A helix-borne lysine, ringed by the antibody's light-chain loops, was the most distinctive residue of this site on the regulatory protein RecX from unclassified Chloroflexota. It belonged to a basic cluster beside a hydrophobic patch.

Target sequence: MQENSEGLLDNDETILVMVHKRIRKRAGYDLDSEDITRALGELGYPLTEDEVLEGLGHLKREGYIRAFEDTDETVRRNPRIVRYWGLEITPEGAMKAIDLMNQFRYGA

Starting antibody Fv: VH: EVKLVESEGGLVQPGSSMKFSCTASGFTFNNYWMAWVRQVPGKGLEWVANIWTDSSRIDYLDSLKSRFIISRDNAKNILYLQMSSLKSEDTATYYCARLSFLLDDFYWGQGTTLTVSS VL: DIVMTQSQKFMSTSVGDRVSVTCKASQNIEEYLAWYQQKPGQSPKALIYSATDRASGVPDRFTGSGSGTDFTLTINNVQSEDLAYFCQQISASSMTFGGGTKLEIK

The two are predicted to dock like this:
């Protein structure tokens, strides 16, 4: 496992930073979980779609992002989320992402 | 303070081999991708190779793949570049570089100059 | 391979001027572009990442713009030093540089 004092950001933290980076560049375009998954792979932090969905769920519950959910149409009770879309970052999420980028990018 | 210090360069003859080292300090070396980039006089910058944190993935500029070997020693915080069958075209300043998280940019060492001449 | 083209190798300018350095990618690279400044005898230093974001400590007279294939570094209030500027495309599979643009100060 990663060392949490000087290690790489964890999945939730990395996903939050990626949401922040993508939102700042995306006028008029809805951001979704597939875009986050693709961008992470292109920038050297590959996660599976399921790992990204799990992280976005955590970030939404903690109030760092807002998003709409698509669920599996074949499951009627407790349907599994298969996509987040309309991703937005909250003020708390944006502040957290900026702090993380500064800590990792310019710290030890 | 983040520091990347390349070993001393030199003058060698064509066909020779040489190995550069780059000593890292001021950051957790094991957590970062590392790279070598060279600057050929009059031609600008050229990516040479990069290596993942645990050496599980290594990528080279295609034209150098058969002659250059990048490696790292995470216990000693040292990045290496082994160069063989050197040609005059390999004359350049070689930079050790740390890749930023999510590959935004490079943090560069001071550079070391290799001259390949008969 | 993605080719990064800086069509002007040299640009003449004067202290205090505004100049624009251009960079063209051979294919769409979205915002995955960095700009570097290099002083004579020194290693490159990051100015701009993600096409438009200034690196820490970089003054706001440096502005990055563009996305996709056409990118511009705008330099306001040019200083008296001879400097070179390079663009770079970077991704997990590709890391290529433009040929560089040197400002020639009159």
């Amino acid at each position: 496992m990663q060392e949490n004092s000087e290690g790489l950001l964890d999945n939730d933290e990395t996903i939050l930073v990626m949401v922040h980076k993508r939102i700042r560049k995306r006028a008029g375009y809805d951001l979704d979980s597939e875009d986050i998954t693709r961008a992470l792979g292109e920038l050297g932090y590959p996660l599976t779609e399921d790992e990204v969905l799990e992280g976005l769920g955590h970030l939404k519950r903690e109030g760092y992002i807002r998003a709409f959910e698509d669920t599996d149409e074949t499951v009627r009770r407790n349907p599994r989320i298969v996509r987040y879309w309309g991703l937005e970052i909250t003020p708390e999420g944006a502040m957290k992402a900026i702090d993380l980028m500064n800590q990792f990018r310019y710290g030890a | 303070e983040v520091k990347l210090v390349e070993s001393e360069g030199g003058l060698v003859q064509p066909g020779s081999s040489m190995k550069f080292s780059c000593t890292a300090s001021g950051f957790t070396f094991n957590n970062y991708w590392m790279a070598w980039v060279r600057q050929v006089p009059g031609k600008g910058l050229e990516w040479v190779a990069n290596i993942w944190t645990d050496s599980s993935r290594i990528d080279y500029l295609d034209s150098l793949k058969s002659r250059f070997i990048i490696s790292r020693d995470n216990a000693k915080n040292i990045l290496y570049l082994q160069m063989s069958s050197l040609k005059s075209e390999d004359t350049a300043t070689y930079y050790c570089a740390r890749l930023s998280f999510l590959l935004d940019d490079f943090y560069w060492g001071q550079g070391t100059t290799l001259t390949v001449s008969s | 391979d993605i080719v990064m083209t800086q069509s002007q190798k040299f640009m003449s300018t004067s202290v205090g001027d505004r100049v624009s350095v251009t960079c063209k990618a051979s294919q769409n690279i979205e915002e995955y572009l960095a700009w570097y400044q290099q002083k004579p005898g020194q290693s490159p230093k990051a100015l701009i990442y993600s096409a438009t974001d200034r690196a820490s400590g970089v003054p706001d007279r440096f502005t990055g713009s563009g996305s996709g294939t056409d990118f511009t570094l705008t330099i306001n209030n040019v200083q008296s030093e001879d400097l070179a500027y390079f663009c770079q495309q970077i991704s997990a599979s590709s890391m290529t540089f433009g040929g560089g643009t040197k400002l020639e100060i009159k």

Binder residues carry H: (heavy) or L: (light), and target residues have no prefix; numbering is sequential along each chain. All structures and shifts in binding were predicted computationally, and none was confirmed by measurement.

That lysine, Lys25, shared the carboxylate of L:Asp53 with Arg24. Nearby, Lys21 paired with H:Asp104 and Arg22 with L:Glu31, while H:Leu102 occupied the hydrophobic patch.

## Design 1

H:Leu102Ile/H:Asp105Gly/L:Ser50Arg/L:Ser56Trp was predicted to weaken binding greatly against the starting baseline. H:Leu102 had rested on Thr14, Val17, Met18 and Tyr45, and L:Ser50 had a backbone hydrogen bond with Lys25. No reliable pose emerged, but an arginine beside that lysine may have been repelled.

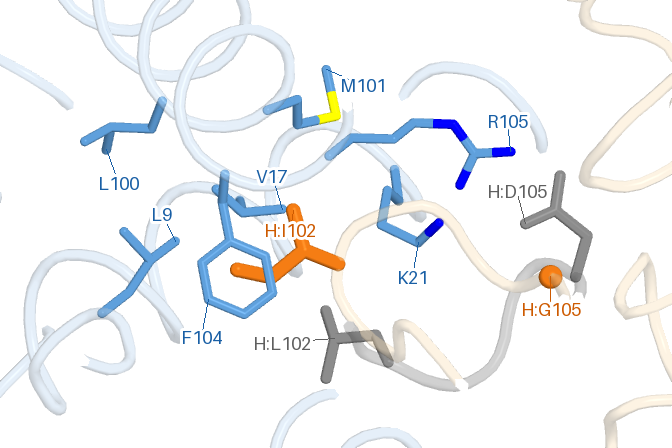
H:Leu102Ile/H:Asp105Gly overlaid on the baseline pose near Val17, Phe104 and Arg105, with old side chains gray, new ones orange and target residues blue. These views use one predicted model apiece and draw its polar contacts as dashes; the text counts only contacts that most of the models share.

## Design 2

H:Thr28Tyr/H:Phe101Val/L:Glu30Asp/L:Thr52Tyr was computed to be highly unfavorable, and the complex could not be placed with confidence. L:Glu30 had formed a salt bridge with Arg38, and L:Thr52 a hydrogen bond to Lys25. A shorter acid might have fallen short of the arginine, and tyrosine might have crowded the lysine.

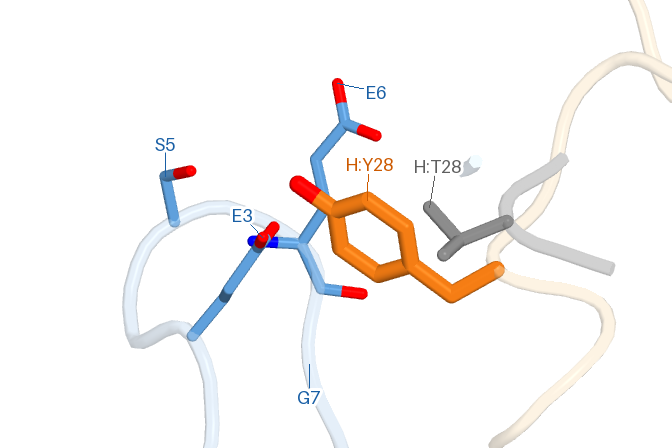
H:Thr28Tyr overlaid on the baseline pose near Ser5, Glu6 and Gly7.

## Design 3

With H:Gly26His/H:Asn31Glu/H:Asp105Trp/L:Ser91Leu, binding was predicted to weaken sharply. H:Asn31 had lain against Gly7 and Leu8; the other positions had little or no target contact. Glutamate near Glu6 could have caused repulsion, though the new pose was too uncertain to tell.

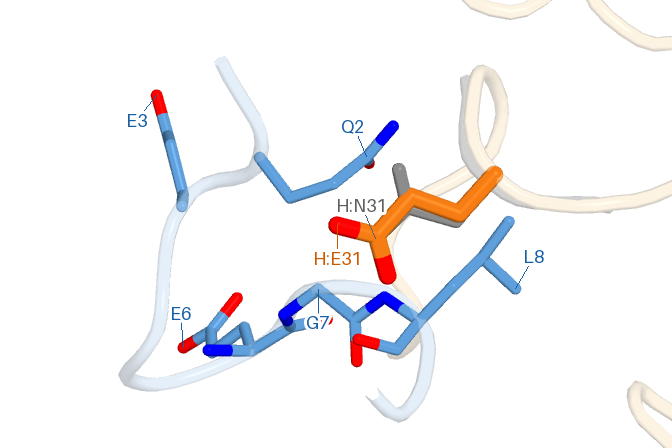
H:Asn31Glu overlaid on the baseline pose beside Glu6, Gly7 and Leu8.

## Design 4

H:Gly26Asp/H:Leu102Phe/L:Asp53Lys/L:Ser56Val was computed to be strongly unfavorable and gave no dependable pose. L:Asp53 had bridged Arg24 and Lys25, so lysine would have replaced attraction with repulsion. That was a plausible cause, but it could not be separated from the added bulk at H:102.

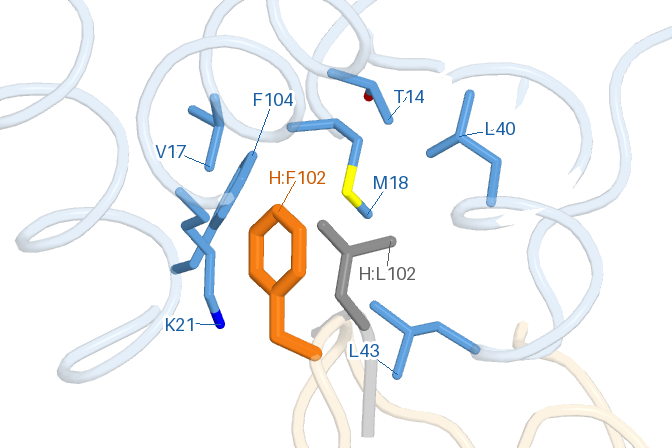
H:Leu102Phe among Thr14, Val17, Met18 and Phe104.

## Design 5

H:Phe27Val/H:Asn31Thr/H:Arg98Gln/L:Asp53Glu was predicted to strengthen binding, and all four changes entered the baseline. H:Val27 packed against Tyr106, where phenylalanine had made no steady contact. H:Thr31 kept Gly7 and Leu8 and added both packing and a hydrogen bond to the backbone at Phe104. The unchanged H:Thr28 gained hydrogen bonds to the backbone of Arg105 and Gly107, suggesting that the first heavy-chain loop had settled closer.

L:Glu53 retained the bridges to Arg24 and Lys25 and also lay against Lys25. H:Gln98 made no lasting contact, though removing a positive charge near Arg105 may have helped. No single change could be credited.

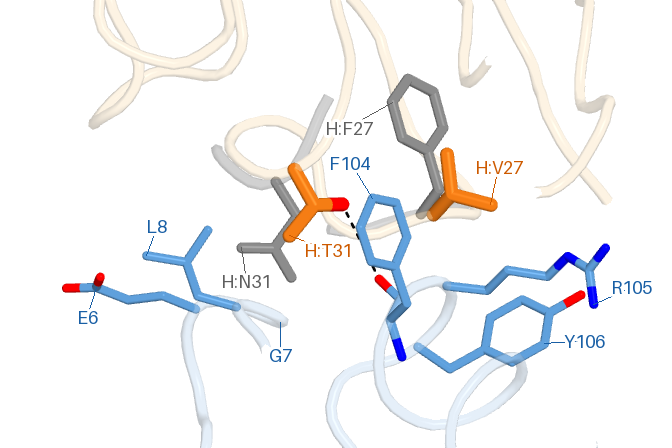
H:Asn31Thr/H:Phe27Val near Gly7, Leu8, Phe104 and Tyr106, with the old binder overlaid on the new pose.

## Design 6

Against the new baseline, H:Ser100Glu/H:Leu103Arg/H:Asp104Glu/L:Glu53Phe was computed to be very unfavorable. H:Leu103 had nestled against Met101, Phe104 and Arg105, a hydrophobic and basic setting that probably suited arginine poorly. Phenylalanine at L:53 also removed the acid serving Arg24 and Lys25. The new contacts could not be modelled reliably.

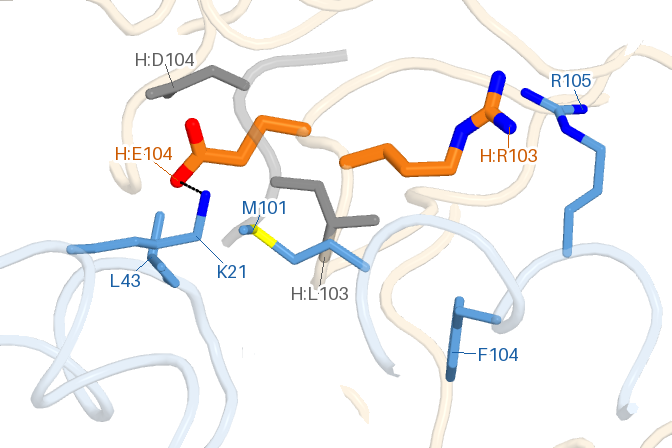
H:Leu103Arg/H:Asp104Glu with Lys21, Met101, Phe104 and Arg105.

## Design 7

H:Tyr32Ile/H:Phe101Trp/L:Tyr32Phe/L:Ser50Thr was predicted to weaken binding severely, leaving the pose uncertain. H:Phe101 and L:Tyr32 had both leaned on Leu43, while L:Ser50 had hydrogen-bonded to Lys21 and touched Lys25. Even chemically similar replacements differ in shape, and the larger tryptophan and threonine may not have fitted.

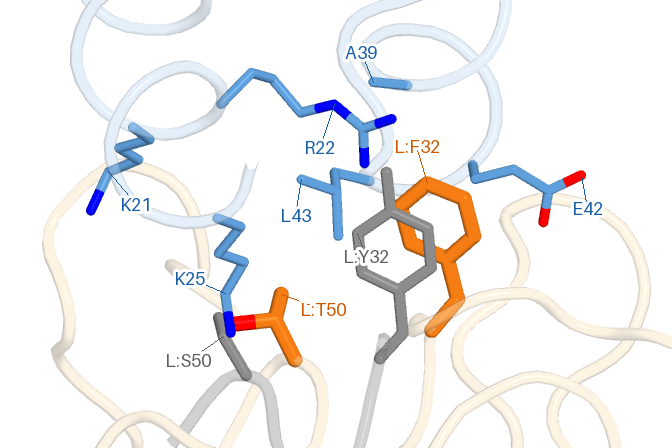
L:Tyr32Phe/L:Ser50Thr near Lys21, Lys25, Glu42 and Leu43.

## Design 8

H:Thr31Asn/L:Glu31Asp/L:Met95Gln was computed to be favorable and became the baseline. L:Glu31 had bridged Arg22 and only packed against Lys25; the shorter aspartate formed salt bridges with both, a plausible source of the gain.

The restored H:Asn31 kept the Phe104 contacts but released Gly7 and Leu8, and L:95 had no steady target contact before or after. Elsewhere, H:Ser100 gained packing on Phe104 and H:Val27 on Arg105, while H:Trp52 loosened from Gly44, and Arg105 lost a hydrogen bond with H:Leu103 and packing with H:Asp105.

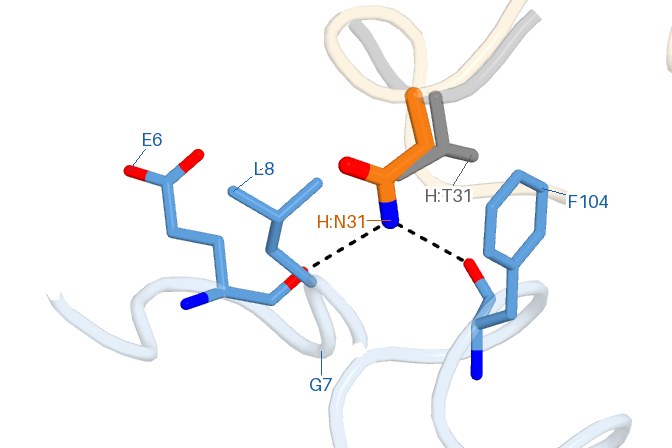
H:Thr31Asn beside Gly7, Leu8 and Phe104.

## Design 9

H:Tyr32Leu/L:Ile90Thr/L:Ser91Asp was predicted to weaken binding greatly. H:Tyr32 had rested on Phe104, and L:Ser91 on Glu42. Losing the aromatic ring and setting an acid against Glu42 were both possible causes, with no trustworthy pose to distinguish them.

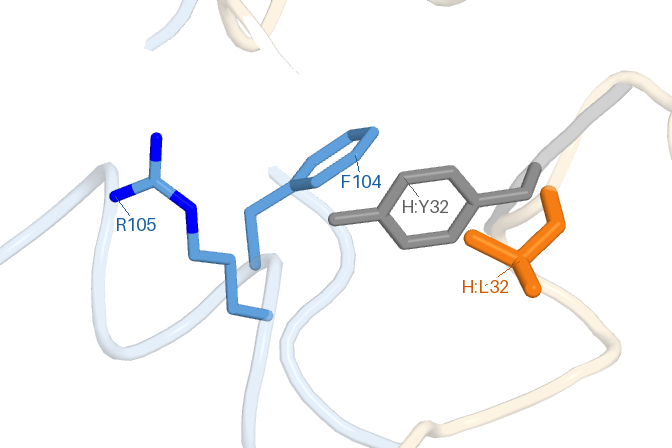
H:Tyr32Leu overlaid on the baseline pose beside Phe104 and Arg105.

## Design 10

The combination H:Tyr32Phe/H:Leu102Phe/L:Glu53Asp was computed to be strongly unfavorable. H:Phe102 added Thr14 and Phe104 to leucine's partners, and H:Phe32 added Arg105. However, H:Val27 came away from Arg105 and Tyr106, H:Ser100 left Phe104, and L:Asp53 bridged Lys25 instead of Arg24. The larger ring at H:102 may have gained local contact at its neighbors' expense.

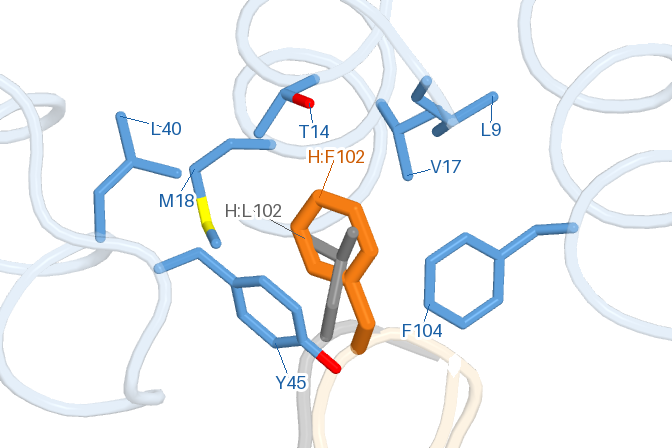
H:Leu102Phe among Thr14, Val17, Met18, Tyr45 and Phe104.

## Design 11

For H:Asn31Tyr/H:Leu103Tyr/L:Asp31Ser/L:Tyr49Ser, binding was predicted to weaken steeply, and no credible pose was found. Serine could not replace the salt bridges from L:Asp31 to Arg22 and Lys25. Both new tyrosines also replaced smaller residues touching Phe104 and may have crowded it.

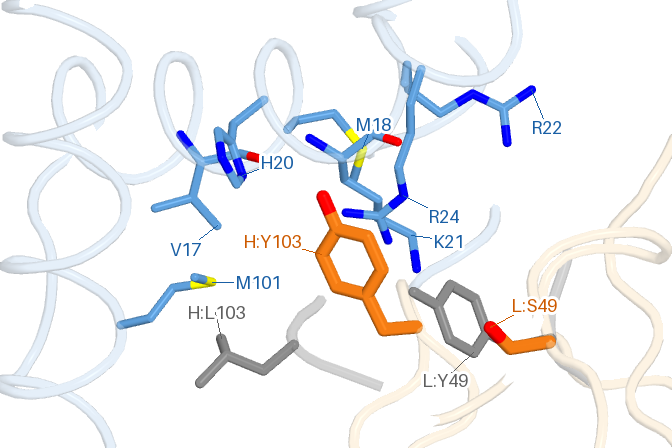
H:Leu103Tyr/L:Tyr49Ser overlaid on the baseline pose near Lys21, Arg24 and Met101.

## Design 12

H:Trp52Lys/L:Glu30Asp/L:Glu53Asp was computed to be highly unfavorable. The glutamates had reached Arg38 and Arg24, respectively, whereas H:Trp52 had only grazed Gly44. Shortening the acids may have strained those bridges, but aspartate at L:53 had reached Arg24 in the starting design, and the uncertain pose left the cause open.

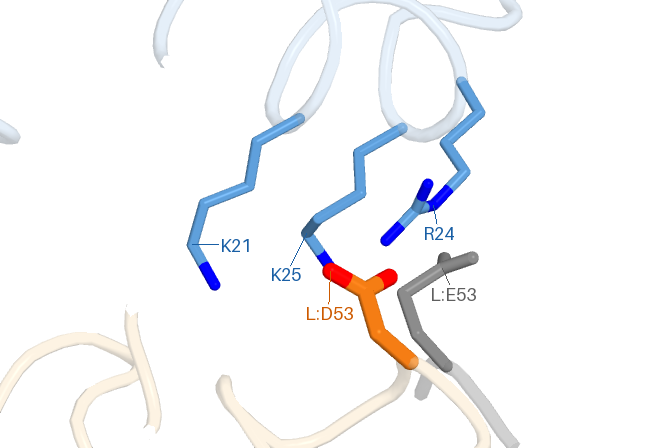
L:Glu53Asp overlaid on the baseline pose near Lys21, Arg24 and Lys25.

## Design 13

H:Leu102Thr/L:Glu53Ser/L:Ala92Gly was predicted to weaken binding drastically, and the antibody adopted a different pose. H:Thr102 left Val17, Met18 and Tyr45 for a backbone hydrogen bond with Arg24. L:Ser53 held no steady contact, and L:Gly92 lost the backbone pairing with Glu42. Removing a hydrophobic anchor and a salt bridge together probably undermined the original orientation.

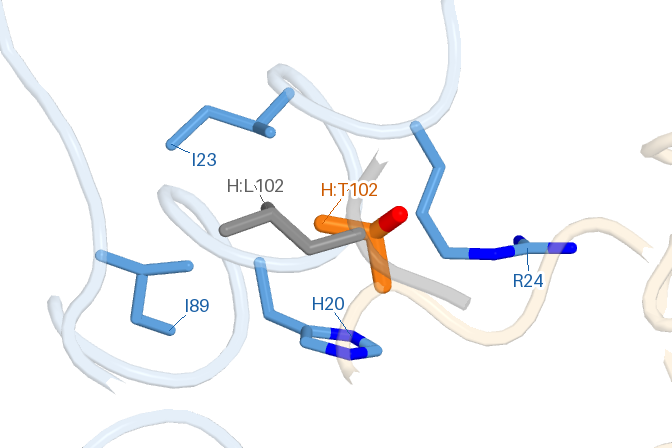
H:Leu102Thr near His20, Ile23 and Arg24, with the old binder overlaid on the new pose.

## Design 14

H:Leu103Ile/H:Asp104Glu/H:Asp105Glu/L:Asp31Gln was computed to be very unfavorable. H:Ile103 kept Met101 but lost Phe104 and Arg105. H:Glu104 lay against Lys21 without the former salt bridge, and neutral L:Gln31 traded its bridges for a hydrogen bond to Lys25. H:Glu105 still paired with Arg105. Branching and length thus seemed to matter alongside charge.

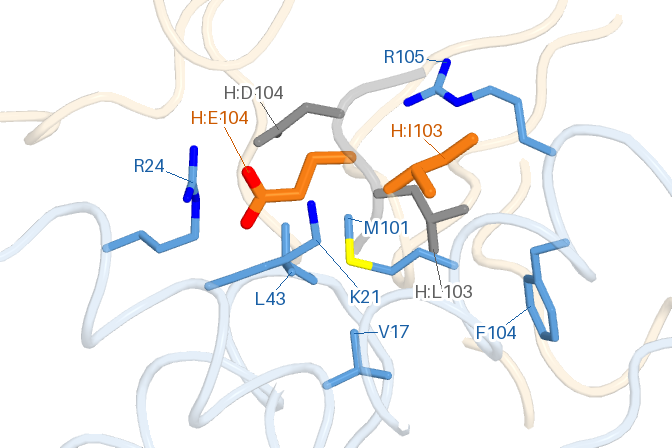
H:Leu103Ile/H:Asp104Glu with Lys21, Met101, Phe104 and Arg105.

## Design 15

H:Val27Phe/H:Phe101Leu/L:Thr52Asp/L:Ser91Thr was predicted to weaken binding sharply. H:Phe27 lost Tyr106 and merely brushed Arg105, H:Leu101 kept Leu43 but lost the backbone hydrogen bond with Lys21, and L:Thr91 loosened from Glu42. L:Asp52 turned a hydrogen bond with Lys25 into a salt bridge, which apparently did not compensate.

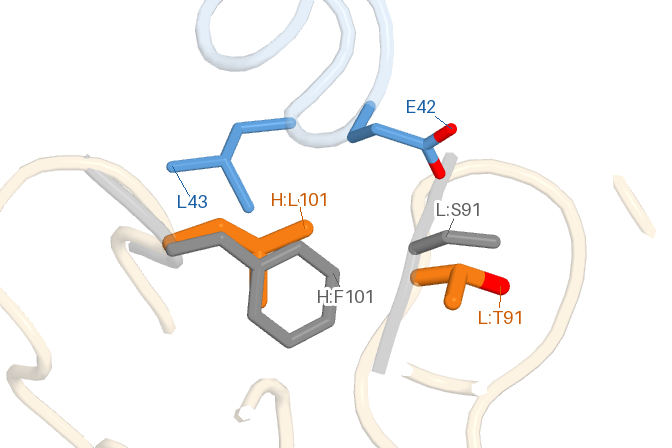
H:Phe101Leu/L:Ser91Thr beside Glu42 and Leu43.

## What the target wanted

Design 8 was the best overall, with predicted binding far stronger than at the start. Its net changes were H:Phe27Val/H:Arg98Gln/L:Glu31Asp/L:Asp53Glu/L:Met95Gln.

Final sequence: VH: EVKLVESEGGLVQPGSSMKFSCTASGVTFNNYWMAWVRQVPGKGLEWVANIWTDSSRIDYLDSLKSRFIISRDNAKNILYLQMSSLKSEDTATYYCAQLSFLLDDFYWGQGTTLTVSS VL: DIVMTQSQKFMSTSVGDRVSVTCKASQNIEDYLAWYQQKPGQSPKALIYSATERASGVPDRFTGSGSGTDFTLTINNVQSEDLAYFCQQISASSQTFGGGTKLEIK

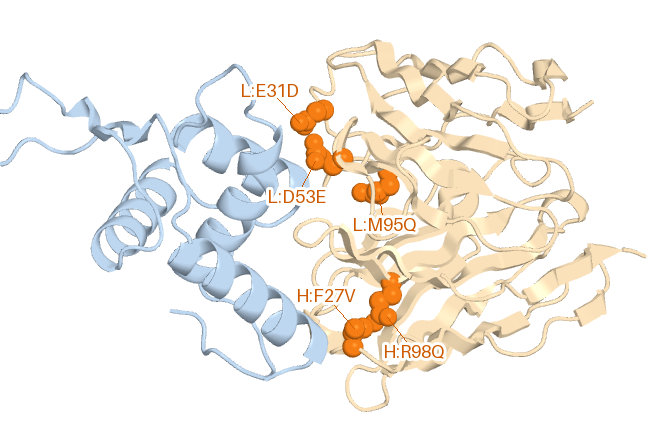
The final complex, with the target pale blue, the binder pale orange and side chains that differ from the start as orange spheres.

The predictions favored acids of suitable reach facing the basic residues: H:Asp104 for Lys21, L:Asp31 for Arg22 and Lys25, L:Glu53 for Arg24, L:Glu30 for Arg38 and H:Asp105 for Arg105. For packing, they favored leucine at H:102 against Val17, Met18 and Tyr45, leucine at H:103 against Met101 and Phe104, and aromatic rings at H:32 on Phe104 and at H:101 and L:32 on Leu43. Compact H:Val27, H:Thr28 and H:Asn31 followed the stretch from Phe104 to Gly107, while small, polar L:Ser50 and L:Thr52 flanked Lys25.

They disfavored designs that put positive charge near the basic cluster, removed its acidic partners, or reshaped the central leucines. Because every design combined several changes, these preferences remained inferences about individual positions.